The target is HmoA, a heme-degrading monooxygenase from an unclassified Acinetobacter. The site is one face of a helix together with neighbouring strands and loops, and the binder is a nanobody. All structures and binding outcomes here are computed, not measured.

Target sequence: MNFVVIFKAKIKNIDDEYVILASQMRHKAMHDYHCIKFESYQEKDNEVSLSYWSRLEDIQAWRQDTQHLYAQQKGRLSWYDTYSIEVCQIQRAYQSE

Starting nanobody: QLQLVESGGGLVQAGGSLRLSCTASGSTLDMGWFRQGPGKEREFVAYIDSDGGLTYYADSVKGRFTISRDNAKNTLYLQMNSLKSEDTAVYYCAALPRDDPNLEHVWGKGTRVTVSS

The predicted pose of the binder on its target:
């Protein structure tokens, strides 16, 4: 795991399309774009998603996915009050056994 | 082909409770409950991710309904408390199959819930 993409959002509205499409997008990243791990957490109206990647070009391909671009546009217009995206290189990692 | 079977629907008085179940024929990723009331479009009720860490609820059911899942039994639950007449609907289970490369939700045939006053 060389990279993590951190998505944070304050949710404004959740509808059928949000839950279905967000679910599809989480799994499409892993299934079609070589995302290693995708974790999502919610507390009240705040959502944080962490996706882990080996290669920057896989993140770039994921960003250009047509369905993902549609989801981002709908998020900006309908689902999110605010959001942020950070693409970070992991300098060190440690985990327990 | 993944199949979903709902159960637990029935007639209940307002203020009462029901527990819906949805059993999947195989392993699933995310799952959820949707409903369609008389003369209405289908609407989202509650949704839960594959490991249970992320849950969503429609505003109309928050604090009254609880979604949960038992992955060992391939079963999704909806605990419905403080039922109101507007909760009357056919309730549908939906799930992403774990091994479907198309990532398309599969839907159950529904279970009818009628809330009487």
């Amino acid at each position: 795991m060389n990279f993590v993409v951190i998505f944070k959002a304050k949710i404004k509205n959740i509808d059928d399309e949000y839950v279905i499409l967000a679910s599809q997008m989480r799994h499409k990243a892993m299934h079609d774009y070589h995302c290693i791990k995708f974790e999502s957490y919610q507390e009240k109206d705040n959502e944080v998603s962490l996706s882990y990647w080996s290669r920057l070009e896989d993140i770039q391909a994921w960003r250009q996915d047509t369905q993902h671009l549609y989801a981002q546009q709908k998020g900006r217009l309908s689902w999110y009050d605010t959001y942020s995206i950070e693409v970070c290189q992991i300098q060190r990692a440690y985990q327990s056994e | 082909q993944l199949q979903l079977v709902e159960s637990g629907g029935g007639l209940v008085q307002a203020g009462g409770s029901l527990r819906l179940s949805c059993t999947a024929s195989g392993s699933t990723l995310d799952m959820g409950w949707f409903r369609q009331g008389p003369g209405k479009e289908r609407e989202f009720v509650a949704y839960i991710d594959s490991d249970g860490g992320l849950t969503y609820y429609a505003d109309s059911v928050k604090g009254r309904f609880t979604i949960s899942r038992d992955n060992a039994k391939n079963t999704l639950y909806l605990q419905m408390n403080s039922l109101k007449s507007e909760d009357t609907a056919v309730y549908y289970c939906a799930a992403l199959p774990r091994d479907d490369p198309n990532l398309e939700h599969v839907w159950g045939k529904g279970t009818r819930v009628t809330v009487s006053s």

Numbering runs sequentially along each chain, without an antibody scheme. At the start, the nanobody's Phe34, Phe44, Tyr47 and Tyr56 cover the target between Ile14 and Ser23, while its Arg42 and Asp30 form salt bridges with target Asp16 and Arg26, respectively. Each mutant is compared with its parent, the best design so far, and only predicted gains are carried forward.

## Mutant 1

D30L, Y47I and Y56R together are predicted to be very damaging. No reliable pose emerges, so we can only infer the cause from the parent: the substitutions remove side chains that hydrogen-bond to target Ser23, His27 and Glu47.

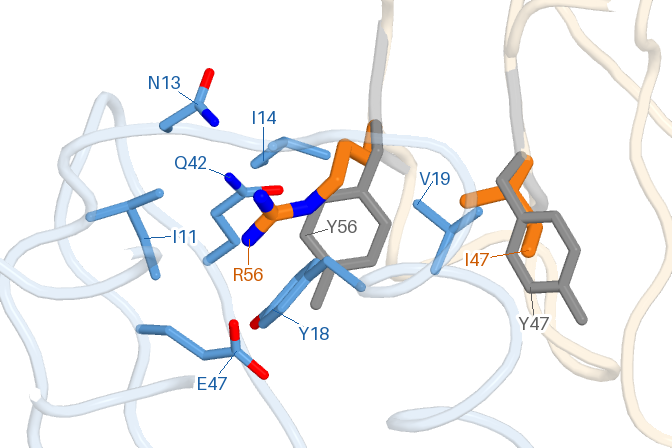
Y56R and Y47I are overlaid on the parent's pose, with old side chains gray, new ones orange, and target residues including Tyr18, Val19 and Glu47 blue. Only one of the repeated predictions is pictured each time, with dashes for its possible hydrogen bonds; the text follows the consensus of the predictions, so the two can differ.

## Mutant 2

L29M with L103V gives a large predicted loss. Both parent leucines rest against target His27, and Leu103 also reaches target Lys28. Valine may be too short there, but the mutant cannot be placed with confidence.

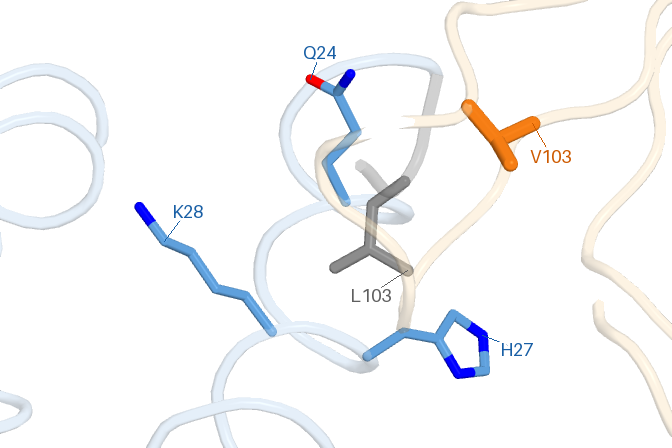
L103V is overlaid on the parent's pose beside target Gln24, His27 and Lys28.

## Mutant 3

Combining L29R, D30T, Y47M and L54T is predicted to be severely damaging. The pose is uncertain. As in the first mutant, the binder gives up Asp30 and Tyr47, whose hydrogen bonds to target Ser23 plausibly help position it on the helix.

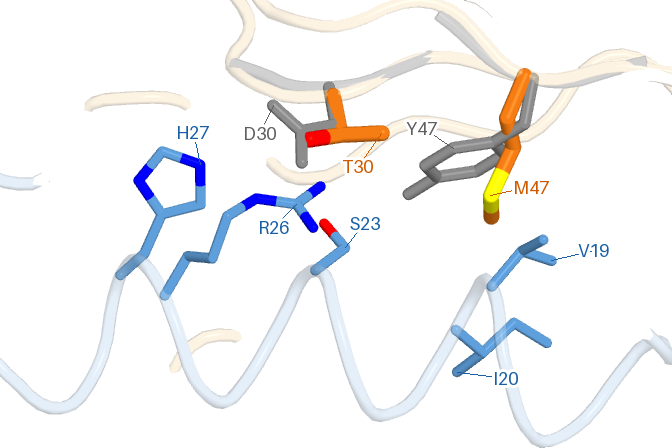
D30T and Y47M are overlaid on the parent's pose near target Val19, Ser23 and Arg26.

## Mutant 4

D51Y with G53Y is predicted to be advantageous, and this becomes the parent. Binder Tyr53 lies against target Tyr41, where glycine made no stable contact, while binder Tyr51, like the aspartate before it, has no steady partner.

Binder Leu54 now reaches target Arg26, and binder Leu103 reaches target His31. Target Gln42 trades packing with binder Tyr56 for a backbone hydrogen bond with binder Thr55. The added aromatic contact may help, though neither substitution is tested alone.

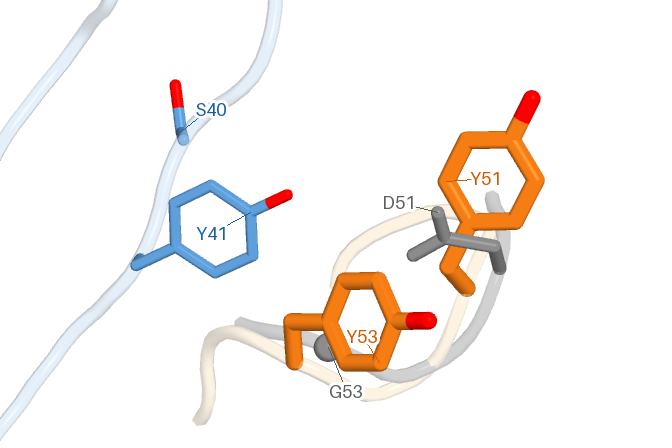
G53Y and D51Y are shown with target Ser40 and Tyr41.

## Mutant 5

Y53F, T55E, Y56N and P101E bring a large predicted loss. Binder Asn56 keeps target Ile14 and hydrogen-bonds to Gln42, but gives up the tyrosine's contacts with target Tyr18, Val19 and Glu47. Binder Phe53 leaves target Tyr41, Glu55 loses the threonine's backbone hydrogen bond, and position 101 stays peripheral. The thinner packing probably contributes.

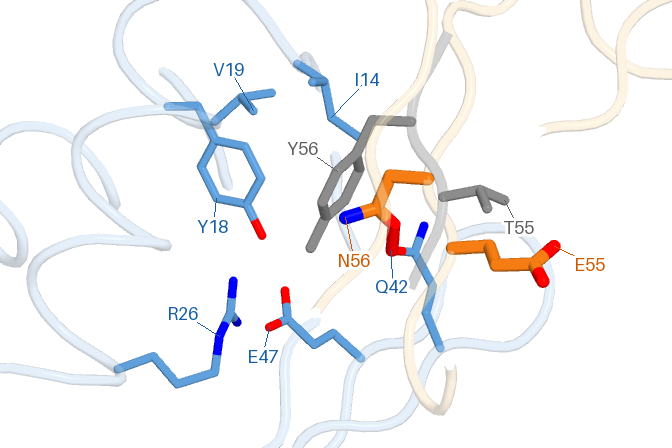
Y56N and T55E appear among target Ile14, Tyr18, Gln42 and Glu47.

## Mutant 6

The set Y47E, L54Q, L96Y and H105N is predicted to be highly damaging. There is no dependable pose to inspect. One likely cost is putting a carboxylate where binder Tyr47 covers hydrophobic target Val19, although all four replaced residues contribute packing in the parent.

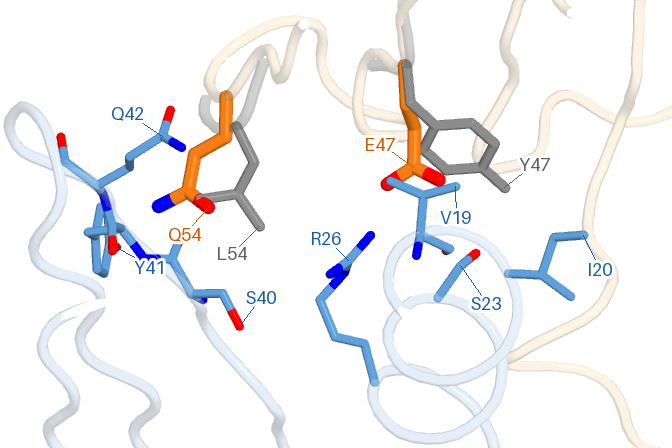
Y47E and L54Q are overlaid on the parent's pose near target Val19, Ser23 and Tyr41.

## Mutant 7

With L54N, Y56R and L103Y, the predicted loss is large. In the parent, these positions pack against the target's Ser40 strand, its Ile14–Tyr18–Val19 patch and its helix around His27, respectively. Changing all three may leave too little support, but the mutant's placement is too doubtful to tell.

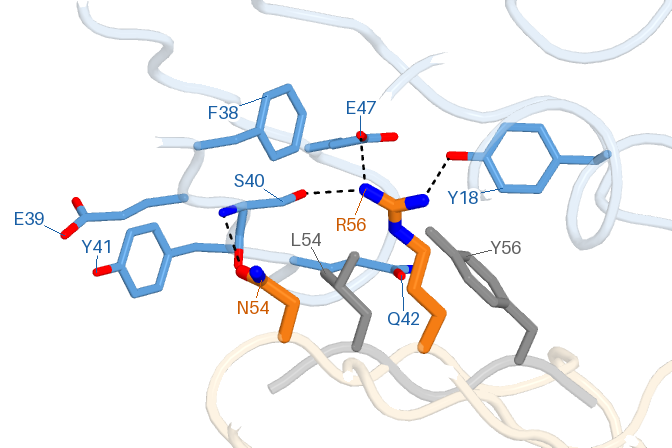
Y56R and L54N are shown with target Tyr18, Ser40, Gln42 and Glu47.

## Mutant 8

L29S, L54K and P101M are predicted to be strongly damaging, and the pose is unresolved. Serine offers target His27 less surface than leucine does, and lysine could bring a positive charge close to target Arg26. The replaced proline only grazes target His31.

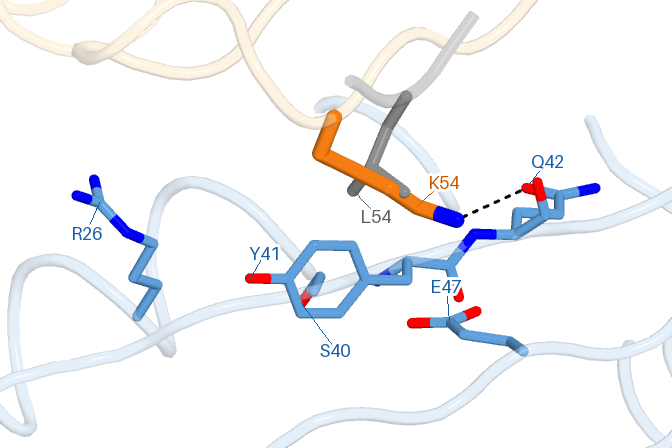
L54K appears beside target Arg26, Ser40, Tyr41 and Gln42.

## Mutant 9

T55Q, P101N and H105T produce a large predicted loss, with no trustworthy pose. In the parent, binder His105 covers target Ile20 and binder Thr55 has a backbone hydrogen bond with target Gln42. These modest contacts do not readily explain so large a drop.

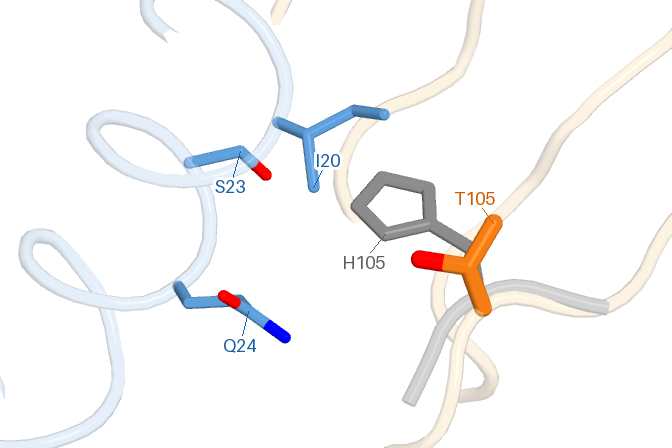
H105T is overlaid on the parent's pose near target Ile20, Ser23 and Gln24.

## Mutant 10

L29A, D49F and Y56R give a predicted gain and are carried forward. Where binder Asp49 only brushed target Arg26, the phenylalanine lies along target Val19, Ala22, Ser23 and Arg26, a largely nonpolar surface well suited to a ring. Binder Arg56 packs against target Ile11, Ile14 and Tyr18, hydrogen-bonds to Tyr18 and Gln42, and replaces the tyrosine's hydrogen bond to target Glu47 with a salt bridge.

Binder Tyr51 now engages target Arg26 and His27. In exchange, binder Ala29 hardly reaches His27, binder Tyr53 leaves target Tyr41, and Arg26 loses its salt bridge to binder Asp30 and its packing with binder Leu54. Y56R also occurs in two predicted losses, so its value may depend on the accompanying residues.

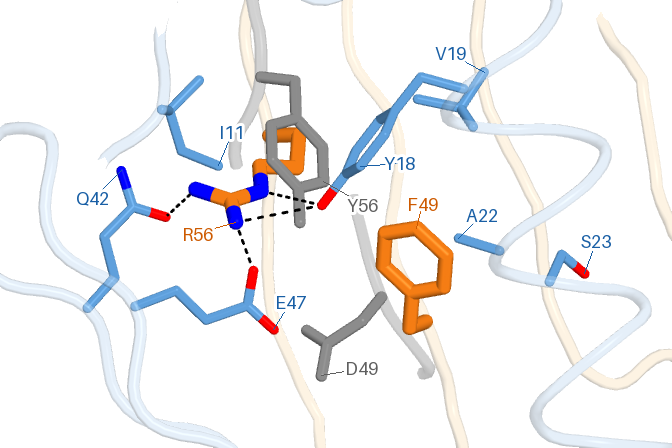
Y56R and D49F are shown with target Tyr18, Val19, Ala22, Gln42 and Glu47.

## Mutant 11

Together, D30N, F49Q and G52H are predicted to be very damaging. No convincing pose is found. Glutamine removes the ring lying on the helix, and histidine may disturb the close approach that lets binder Gly52 hydrogen-bond, backbone to backbone, with target Phe38 and Ser40.

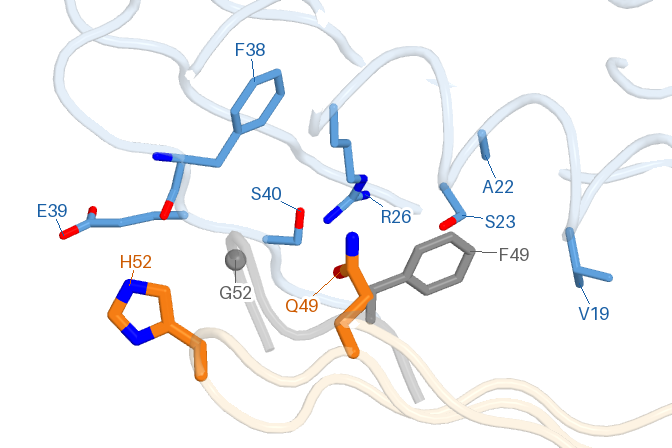
G52H and F49Q are overlaid on the parent's pose near target Ala22, Arg26, Phe38 and Ser40.

## Mutant 12

F49L, L54R and L103F amount to a large predicted loss. Binder Phe103 actually adds target His27, His31 and Asp32 to the leucine's contacts, and binder Arg54 hydrogen-bonds to target Tyr41. But binder Leu49 holds only target Arg26, and binder Tyr51 loses its backbone hydrogen bond to that residue. Extra contact at the rim apparently fails to offset a looser centre.

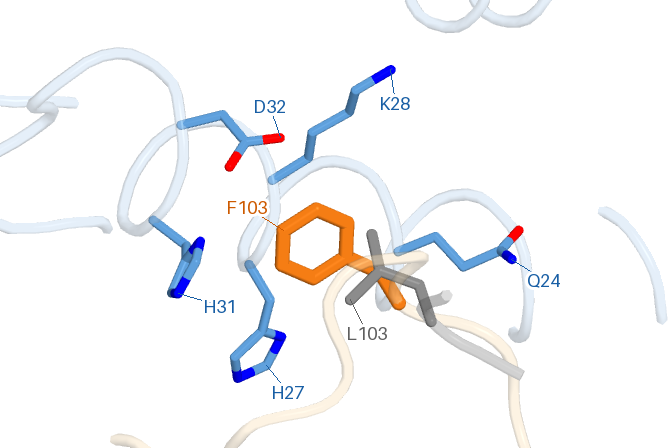
L103F appears with target Gln24, His27, Lys28, His31 and Asp32.

## Mutant 13

A29L, Y51D, L54R and R56Y are predicted to be severely damaging. Binder Leu29 regains target His27, but Asp51 loses the tyrosine's hold on target Arg26, His27, Met30 and His31. Binder Tyr56 packs only against target Gln42, and binder Arg54 merely skims the strand. Even the retained Phe49 slips off target Val19, suggesting that its fit depends on its neighbours.

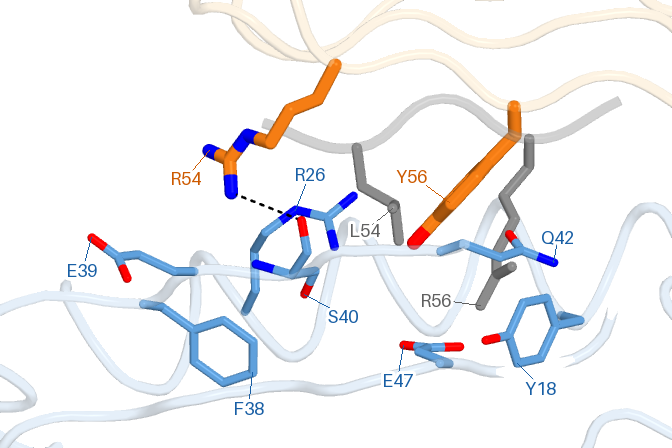
R56Y and L54R are shown with target Tyr18, Ser40, Gln42 and Glu47.

## Mutant 14

For A29K, D30N, S50M and L103F, the result is a large predicted loss. Binder Asp30 hydrogen-bonds to target Ser23 and His27 in the parent, and neutral asparagine may do this less well. Without a reliable pose, the cause stays open.

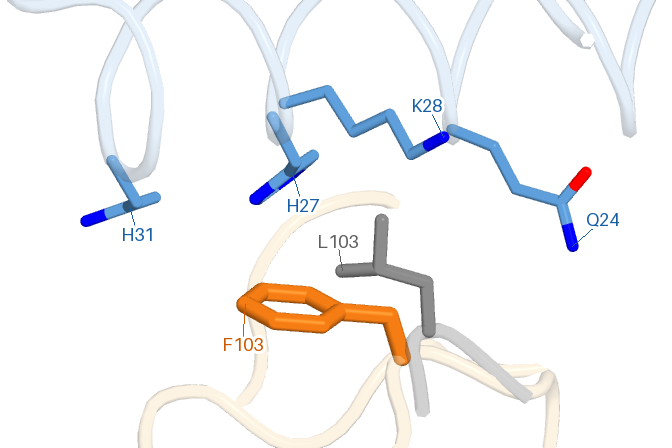
L103F is overlaid on the parent's pose beside target Gln24, His27, Lys28 and His31.

## Mutant 15

F49I, S50M and R56Q are predicted to be highly damaging. Binder Ile49 keeps only target Arg26, and binder Met50 finds no steady partner. Shorter, neutral Gln56 loses the arginine's hydrogen bonds and its salt bridge to target Glu47. Like leucine, isoleucine seems unable to cover the helix as the ring does.

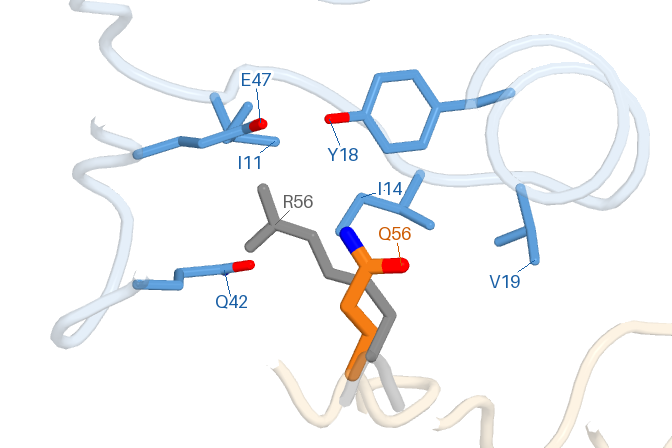
R56Q appears among target Ile14, Tyr18, Gln42 and Glu47.

## Mutant 16

F49I, Y51H, G52E and L54F lead to a large predicted loss. Binder Phe54 picks up target Glu39 and Tyr41, but binder His51 and Glu52 make no stable contact, and Ile49 again reaches only target Arg26. Binder Phe44 also loses its packing on target Ile14, Asp15 and Asp16, so the disturbance appears to spread across the interface.

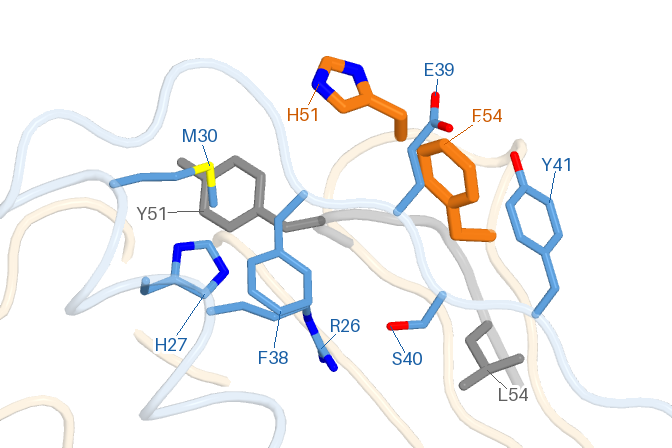
L54F and Y51H are shown with target Arg26, Met30, Glu39 and Tyr41.

## Mutant 17

The combination A29L, F49L, Y51D and L54R is predicted to be strongly damaging. Binder Leu49 lets go of target Val19, Ala22 and Ser23, binder Asp51 disengages, and Arg54 only grazes the target strand. Binder Leu29 recovers target His27, and binder Asp30 again pairs with target Arg26. That salt bridge returns in several predicted losses, so it seems a poor trade for aromatic packing.

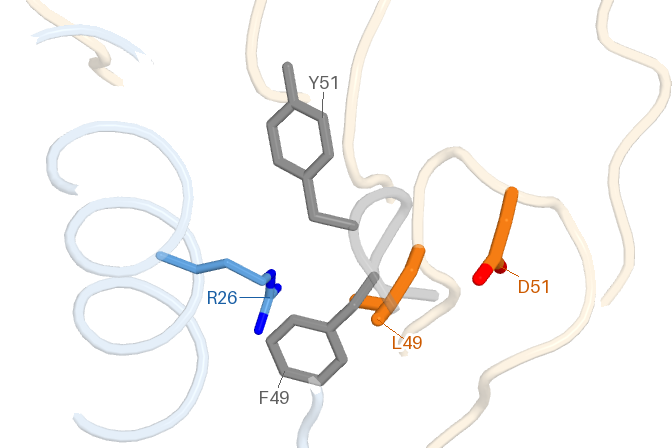
Y51D and F49L appear beside target Arg26, with the parent overlaid on the mutant's pose.

## Mutant 18

Y53G, L54N, L96V and L103Y are predicted to be advantageous, and all are kept. Binder Asn54 stays against target Ser40 and adds a hydrogen bond to Arg26, which a leucine side chain cannot offer. Binder Tyr103 keeps target Gln24 and exchanges Lys28 for Ser23 and His27, perhaps using room freed as the smaller binder Val96 withdraws from His27. That histidine now hydrogen-bonds to binder Tyr51 instead of Asp30, and removing binder Tyr53 sacrifices only a glancing contact.

All three substitutions of mutant 7 are now present, which shows how much their predicted effect depends on the surrounding residues.

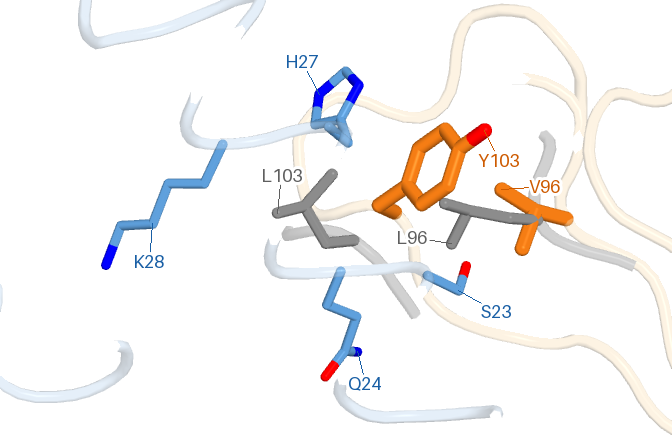
L103Y and L96V are shown with target Ser23, Gln24, His27 and Lys28.

## What the predictions favor

Mutant 18 is the best design overall, with a confidently modelled interface and a large predicted gain over the start. It carries L29A, D49F, D51Y, L54N, Y56R, L96V and L103Y.

Final nanobody: QLQLVESGGGLVQAGGSLRLSCTASGSTADMGWFRQGPGKEREFVAYIFSYGGNTRYADSVKGRFTISRDNAKNTLYLQMNSLKSEDTAVYYCAAVPRDDPNYEHVWGKGTRVTVSS

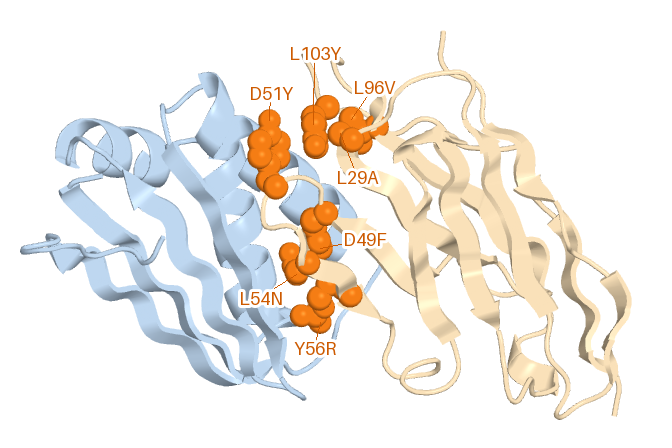
The whole complex shows the target in pale blue and the binder in pale orange, with side chains that differ from the start as orange spheres.

Since substitutions always come in groups, preferences at single positions are inferences. The predictions favor aromatic side chains along the target helix: binder Phe49 over target Val19 and Ala22, binder Tyr51 against target Arg26, His27 and Met30, and binder Tyr103 beside target Gln24. The binder's Phe34, Phe44, Tyr47, His105 and Trp107 cover the hydrophobic patch formed by target Ile14, Val19 and Ile20.

Around this packing, the models favor specific polar partners. Binder Arg42 pairs with target Asp16, and binder Asp30, Tyr47 and Asn54 hydrogen-bond to the helix. Glycine at binder position 52 appears to allow backbone pairing with target Phe38. The long binder Arg56 reaches target Tyr18 and Gln42, although its salt bridge to Glu47 is absent from the final model. Binder Asp59 sits near target Asp45, a possible repulsion left untested.

The predictions disfavor combinations that replace the binder's rings at 47, 49 or 51, add a side chain at 52, shorten 56 to an amide, remove Asp30 or put a positive charge at 54. Above all, they favor keeping the helix covered over adding contacts at the rim.